Editing a nanobody against a bacterial monooxygenase domain protein

The starting design was a 117-residue nanobody modelled against a bacterial antibiotic biosynthesis monooxygenase domain protein. All structures and outcomes came from computation, not experiment.

Target sequence: MHNVGDILWPESFRWRVAMTVIISGYLDFENPEDVPKLIASARPHIEGALSEEGCIAYSWTEDHLTRGRIWVYEEWSSSETLSAHLKSHWYTDMAGHLASYSMKPGAVVKKYRVDLEEPVYDEDGNPRGDFFTADG

Starting binder: QVQLQESGGGLVQAGGSLRLSCAASGSTSSIWSMGWYRQAPGKQRELVAVIVDSYTSYADSVKGRFTISRDNAKNTVYLQMDSLRPEDTAVYYCNAKTAGEVWEEYWGQGTQVTVSS

Here is the predicted structure of the unmutated complex.
Amino acid sequence: MHNVGDILWPESFRWRVAMTVIISGYLDFENPEDVPKLIASARPHIEGALSEEGCIAYSWTEDHLTRGRIWVYEEWSSSETLSAHLKSHWYTDMAGHLASYSMKPGAVVKKYRVDLEEPVYDEDGNPRGDFFTADG
Amino acid sequence: QVQLQESGGGLVQAGGSLRLSCAASGSTSSIWSMGWYRQAPGKQRELVAVIVDSYTSYADSVKGRFTISRDNAKNTVYLQMDSLRPEDTAVYYCNAKTAGEVWEEYWGQGTQVTVSS
Repeated sequence: MHNVGDILWPESFRWRVAMTVIISGYLDFENPEDVPKLIASARPHIEGALSEEGCIAYSWTEDHLTRGRIWVYEEWSSSETLSAHLKSHWYTDMAGHLASYSMKPGAVVKKYRVDLEEPVYDEDGNPRGDFFTADG
Repeated sequence: QVQLQESGGGLVQAGGSLRLSCAASGSTSSIWSMGWYRQAPGKQRELVAVIVDSYTSYADSVKGRFTISRDNAKNTVYLQMDSLRPEDTAVYYCNAKTAGEVWEEYWGQGTQVTVSS
């Protein structure tokens, strides 16, 4: 389809908008008492990552139900800004910091490419489980 | 799958040196970290040294005396142990952690290090 007489939006037109990437996952450590120390001492690494271009969120938090578990949550403005982070000393320094504690197997760390983002609550304040801004 | 083979343990006098080696084979491209743990009789296994990319870290009890290094061409990690003390006596285990969909961990069989006073 190459006719210019009608305005047609090719499938690839939507990819021209940078898409946020979410990182979500967890790591488990052998000694639960290490977790508060690990997180507290990670502050310079966390502040460093937060200073990078495109970093929207960068959080490492203790799971209070599964002892020894740390949840990671990150948001990056695009795959390009995430890629830059993964090549930076901020990533390497944090990775080394984590590895300096006795880590268990079983970690799961995933990324999600966001093509639709909307509030959980609509304009009337109702919580919505459906995606309601995309229904035209 | 990753297999780890340690070598270099033995008996040494206090103040002496030993160099441990750990050769990795199998799916080595997935290795995220390599390190050394040790376990003395009646004690918990403890992390001694770790290497991730170029980052190295050490337990406080061994800082300045032990050095971890890596030869990527041979997929081998080393632990140079200098100024050994009787309290360094333990079984030393090589460890590798792999990154992927679910992260995994692999251990060597261990090598005994005995430091006599």

Numbering runs sequentially along each chain, without an antibody scheme. The binder lay across a target helix, meeting it with Trp32 from CDR1, framework Leu47, and Val50, Val52, Asp53 and Tyr55 from CDR2. CDR3 covered the following loop and strand, where binder Trp103 made backbone hydrogen bonds with target Gly106 and Ala107. Each candidate was built from and compared with the best design so far, called the parent sequence.

1. Val52→Glu and Tyr55→His changed two CDR2 residues on the target helix, where valine touched Ala95 and Gly96 and tyrosine touched Gly96. The predicted consequence was greatly weakened binding. No reliable complex emerged. Burying a charge against this nonpolar patch may have been costly, although the edits were not separated.

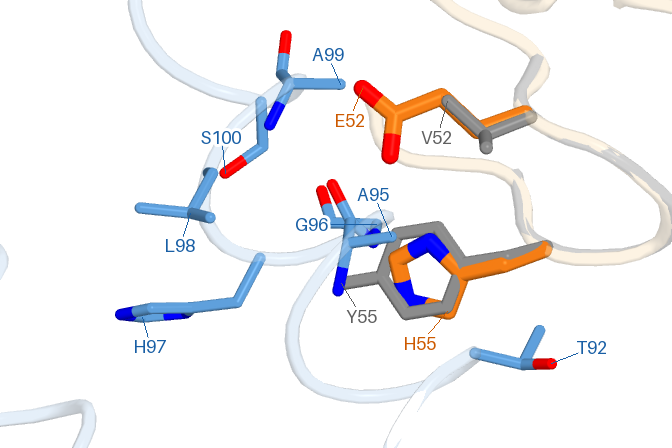
Val52→Glu and Tyr55→His overlaid on the parent's pose near target Ala95 and Gly96, with old side chains gray, new ones orange and target residues blue. Throughout, dashed lines are the polar contacts of just the one model drawn; some don't hold up in repeat predictions, and the text doesn't count them.

2. Tyr55→Phe removed a hydroxyl from the ring over target Gly96, while Val102→Ala shortened a CDR3 residue resting on target Gly106. The computed change in binding was a decrease. Phe55 kept its contact, but Ala102 only grazed target Ala107. Either the lost packing or the missing hydroxyl could have been responsible.

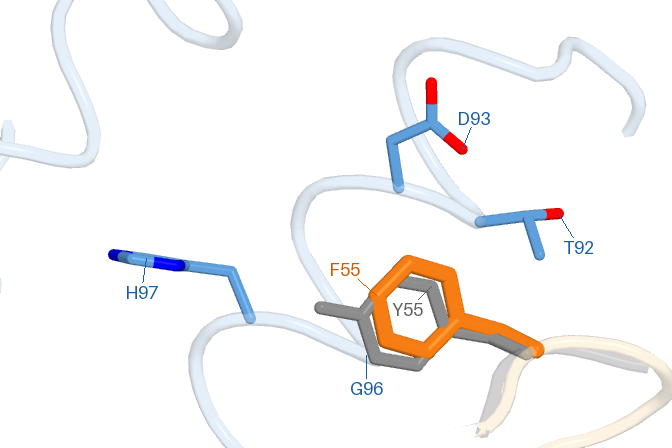
Tyr55→Phe beside target Thr92, Asp93 and Gly96.

3. Tyr55→Gln replaced the ring over target Gly96 with an amide. For this candidate, predicted binding was higher, and it became the parent sequence. Gln55 touched target Thr92 and Gly96 and hydrogen-bonded to Asp93, although binder Val52 lost contact with Gly96. A slim, flexible polar side chain probably fitted this part of the helix better.

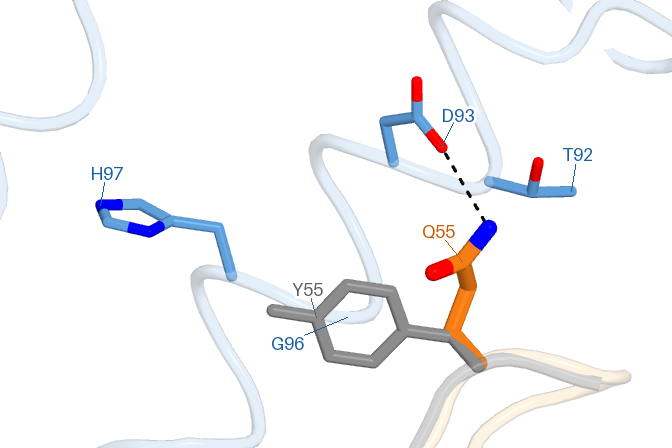
Tyr55→Gln beside target Thr92, Asp93 and Gly96.

4. Val52→Glu, on its own, changed a residue now lying against target Ala95 and Ala99. It seemed to hurt modelled binding badly, and the binder could not be placed with confidence. Alanine methyl groups offer a carboxylate nothing in exchange for shedding water, which likely explained the loss.

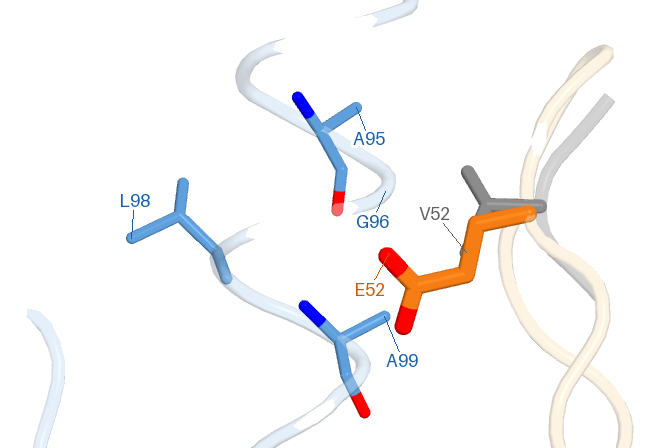
Val52→Glu overlaid on the parent's pose near target Ala95 and Ala99.

5. Asp53→Gly and Ser57→Ile altered CDR2 residues touching target Thr92 and Ser100, respectively. The predicted effect on binding, judged against the parent sequence, was a large reduction. Ile57 reached target Gly96 as well as Ser100, but Gly53 held no lasting contact, and binder Trp32 and Val50 both lost target Ala99. Extra flexibility or bulk may have shifted the binder on the helix.

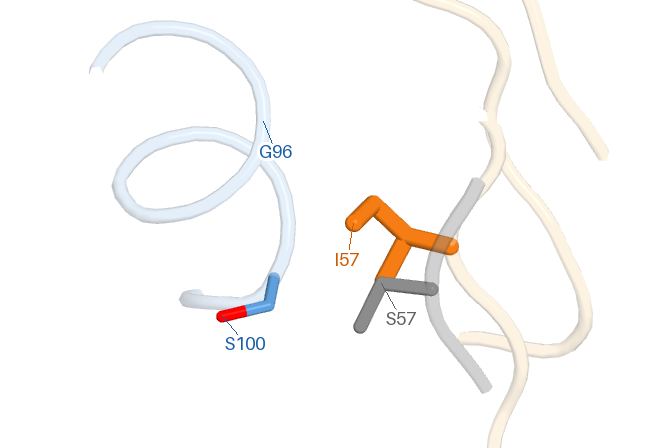
Ser57→Ile beside target Gly96 and Ser100.

6. Asp53→Glu lengthened the acid on target Thr92, and Lys97→Ala trimmed a CDR3 residue on target Met103. With these edits, the complex was predicted to form less readily. Glu53 kept its contact, whereas Ala97 had no stable partner. Uncovering the methionine was a plausible cause, though not an isolated one.

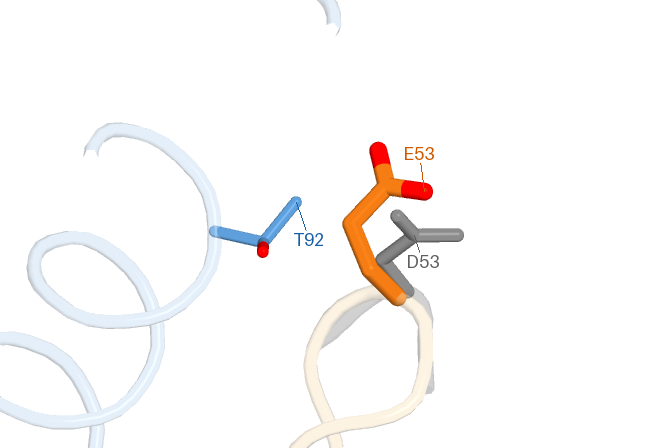
Asp53→Glu beside target Thr92.

7. Ser57→Pro and Lys97→Tyr changed the residues against target Ser100 and Met103, respectively. The consequence was stronger predicted binding, and both edits entered the parent sequence. Each position kept its partner, so the contacts alone did not explain the gain. Proline may have stiffened CDR2, or the aromatic ring may have suited methionine.

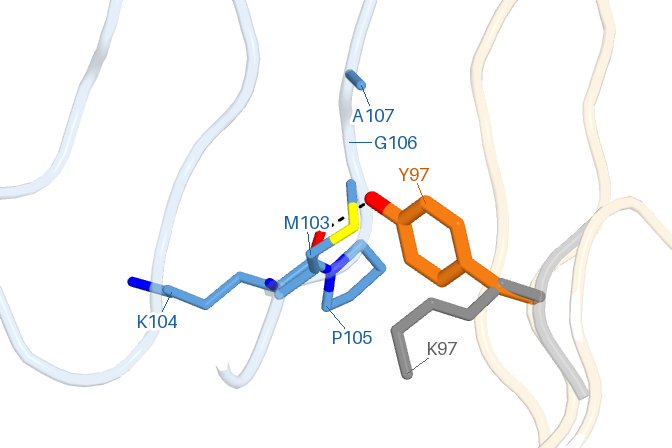
Lys97→Tyr beside the target segment from Met103 to Ala107.

8. Val50→Glu, Asp53→Ser and Gln55→Arg came together in CDR2. Valine had touched target Ala99, aspartate had touched Thr92, and glutamine had hydrogen-bonded to Asp93. For this candidate, computed binding was lower. Glu50 and Ser53 kept those partners, and Arg55 formed a salt bridge with target Asp93 and a hydrogen bond to Thr92. The cost of placing a charge against alanine may have outweighed these attractive bonds.

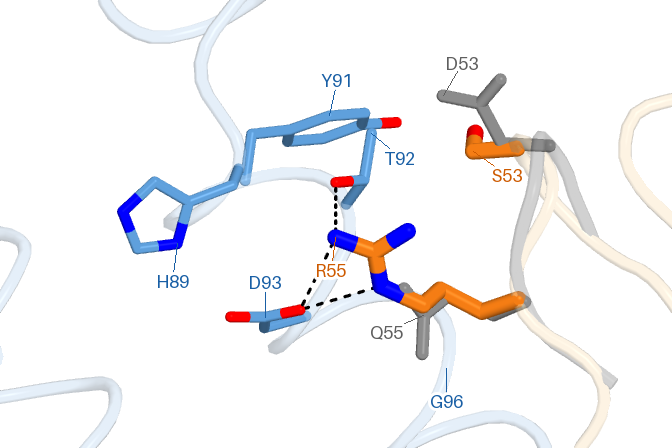
Gln55→Arg and Asp53→Ser beside target Thr92, Asp93 and Gly96.

9. Ser54→His, Tyr97→Leu and Trp103→Ala changed a CDR2 residue brushing target Thr92, the ring on target Met103, and the tryptophan paired with target Gly106 and Ala107. Together they seemed to hurt predicted binding severely, leaving no dependable model of the complex. Losing the large indole was a likely cause, but the other edits could have contributed.

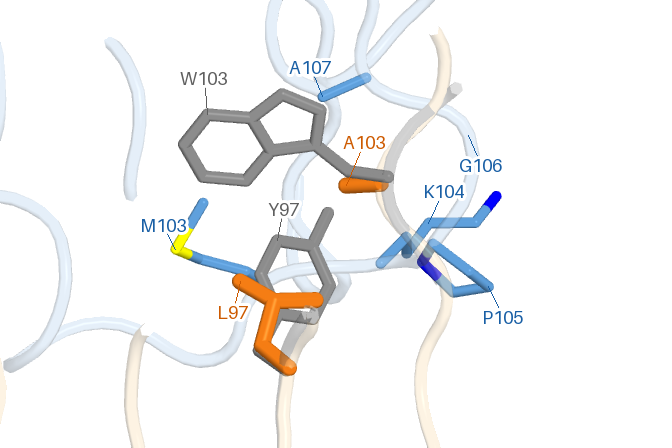
Trp103→Ala and Tyr97→Leu overlaid on the parent's pose near target Met103, Gly106 and Ala107.

10. Gln55→Tyr restored the starting residue where glutamine touched target Thr92 and Gly96 and bonded to Asp93. Against the parent sequence, the effect was a large reduction in modelled binding. Tyr55 also hydrogen-bonded to target Asp93 and packed against it and Thr92, but missed Gly96. Glutamine's advantage therefore probably lay in its fit, beyond the hydrogen bond alone.

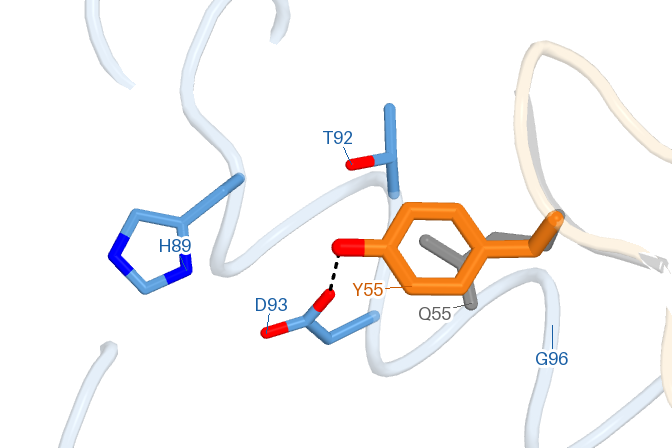
Gln55→Tyr beside target Thr92, Asp93 and Gly96.

11. Tyr97→His, Glu101→Gly and Val102→Thr all fell in CDR3. Tyrosine had rested on target Met103, glutamate had skimmed Ala107 and Val108, and valine had touched Gly106. With these edits, the complex was expected to form more readily, and all three were carried forward. Those contacts persisted, and His97 added a hydrogen bond to the backbone of target Met103. That bond may have helped, though no single edit could be credited.

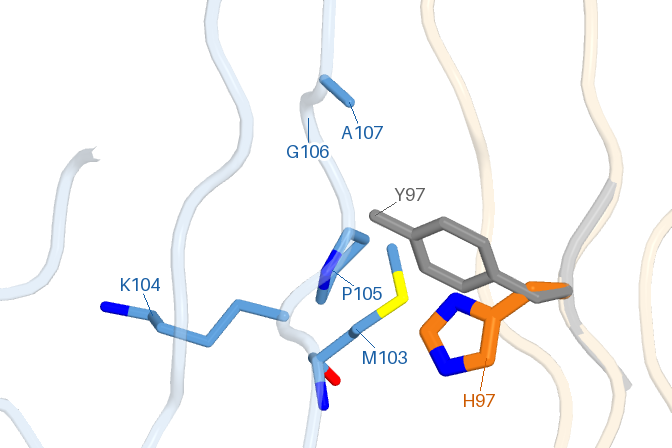
Tyr97→His beside the target segment from Met103 to Ala107.

12. Val52→Thr, Asp53→Glu and Thr102→Ser changed the valine on target Ala95 and Ala99, the acid on Thr92, and the threonine on Gly106. The predicted consequence was much weaker binding, with no trustworthy placement of the binder. Each edit was conservative, so the cause was unclear, but a hydroxyl at position 52 may have been poorly accommodated against the alanines.

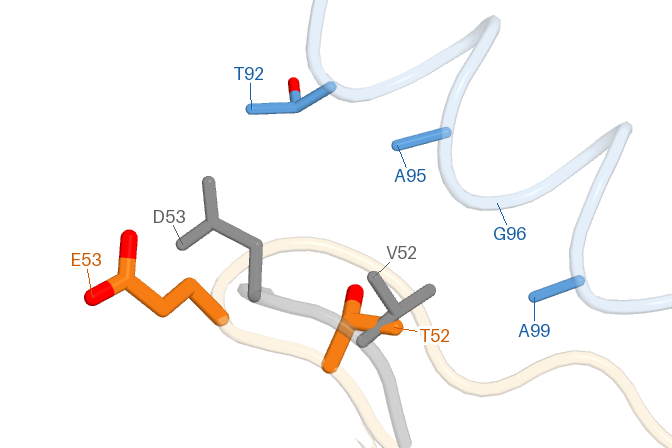
Val52→Thr and Asp53→Glu overlaid on the parent's pose near target Thr92, Ala95 and Ala99.

13. Pro57→His replaced the CDR2 proline against target Ser100. The computed change in binding was a decrease. His57 kept that contact, but binder framework Tyr37 lost target Ser102, and binder Glu105 came close to the similarly charged target Glu30. These distant changes suggested that the larger, less constrained residue had shifted the binder.

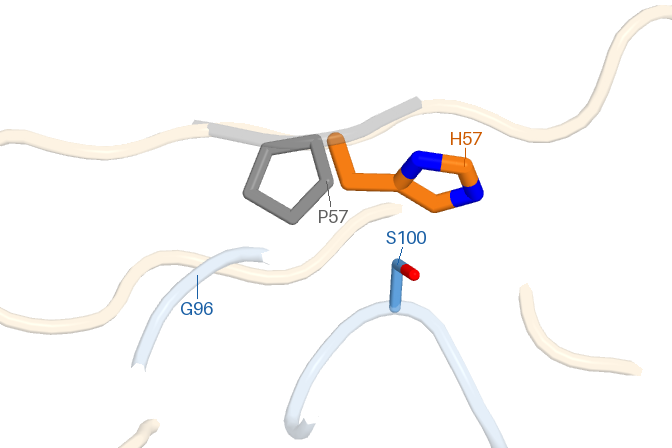
Pro57→His beside target Gly96 and Ser100.

14. Asp53→Thr changed the residue on target Thr92, and Trp103→Asn removed the indole lying against target Leu27, Met103 and Ala107. For this pair, predicted binding was far lower, and no convincing complex was found. A small amide probably could not cover that hydrophobic patch, although Thr53 may have shared the blame.

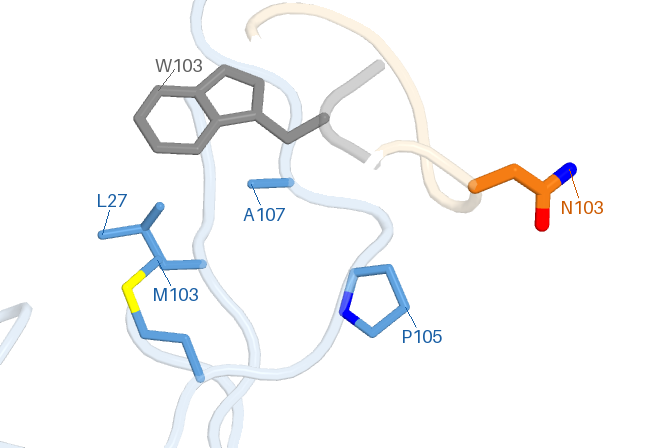
Trp103→Asn overlaid on the parent's pose near target Leu27, Met103 and Ala107.

15. Glu105→Lys reversed the charge of a CDR3 residue against target Pro105. It seemed to hurt modelled binding. Lys105 kept that contact, gained a salt bridge with target Glu30 and hydrogen-bonded to the backbone of target Met103, while binder His97 lost its own bond there. Lysine may have displaced a more useful interaction.

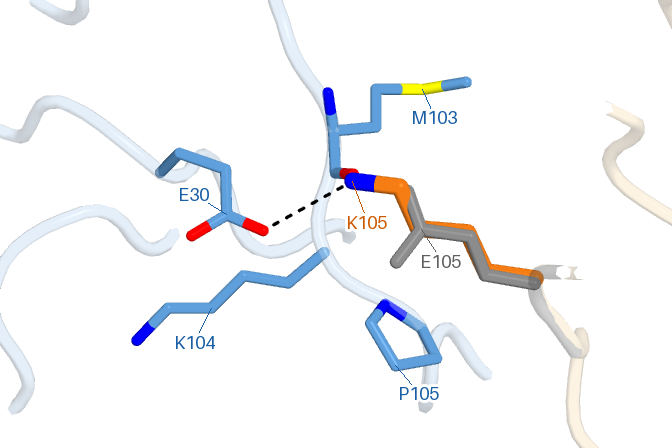
Glu105→Lys beside target Glu30, Met103 and Pro105.

The best design overall was candidate 11, carrying Tyr55→Gln, Ser57→Pro, Lys97→His, Glu101→Gly and Val102→Thr. Its interface was modelled confidently, and its predicted binding was far better than the starting design's.

Final binder: QVQLQESGGGLVQAGGSLRLSCAASGSTSSIWSMGWYRQAPGKQRELVAVIVDSQTPYADSVKGRFTISRDNAKNTVYLQMDSLRPEDTAVYYCNAHTAGGTWEEYWGQGTQVTVSS

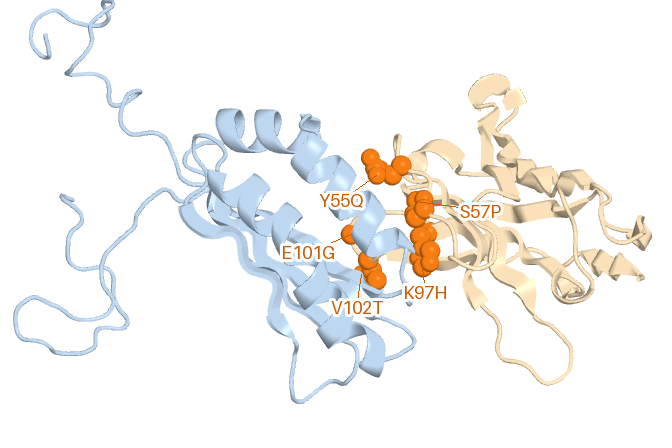
The whole final complex, with the target pale blue, the binder pale orange and side chains that differ from the start as orange spheres.

On the target helix, the predictions favored nonpolar cover for Ala95 and Ala99, supplied by binder Val50, Val52 and the unedited Trp32. Beside these, they favored a slim, neutral Gln55 reaching target Thr92, Asp93 and Gly96, and a compact Pro57 on target Ser100. Binder Asp53 stayed on target Thr92, though it was never edited alone.

Along the target's loop and strand, the favored design used a large aromatic Trp103 against target Leu27, Met103 and Ala107, a hydrogen-bonding His97 at the backbone of target Met103, and a branched Thr102 on target Gly106. The predictions argued against glutamate at binder position 52, tyrosine at 55, histidine at 57 and lysine at 105. Combined edits also cautioned against polar residues at 50 or 52 and against very small ones at 97, 102 or 103. Neither candidate that gained a salt bridge improved, so preserving the existing packing and backbone hydrogen bonds appeared to matter more than adding charge pairs.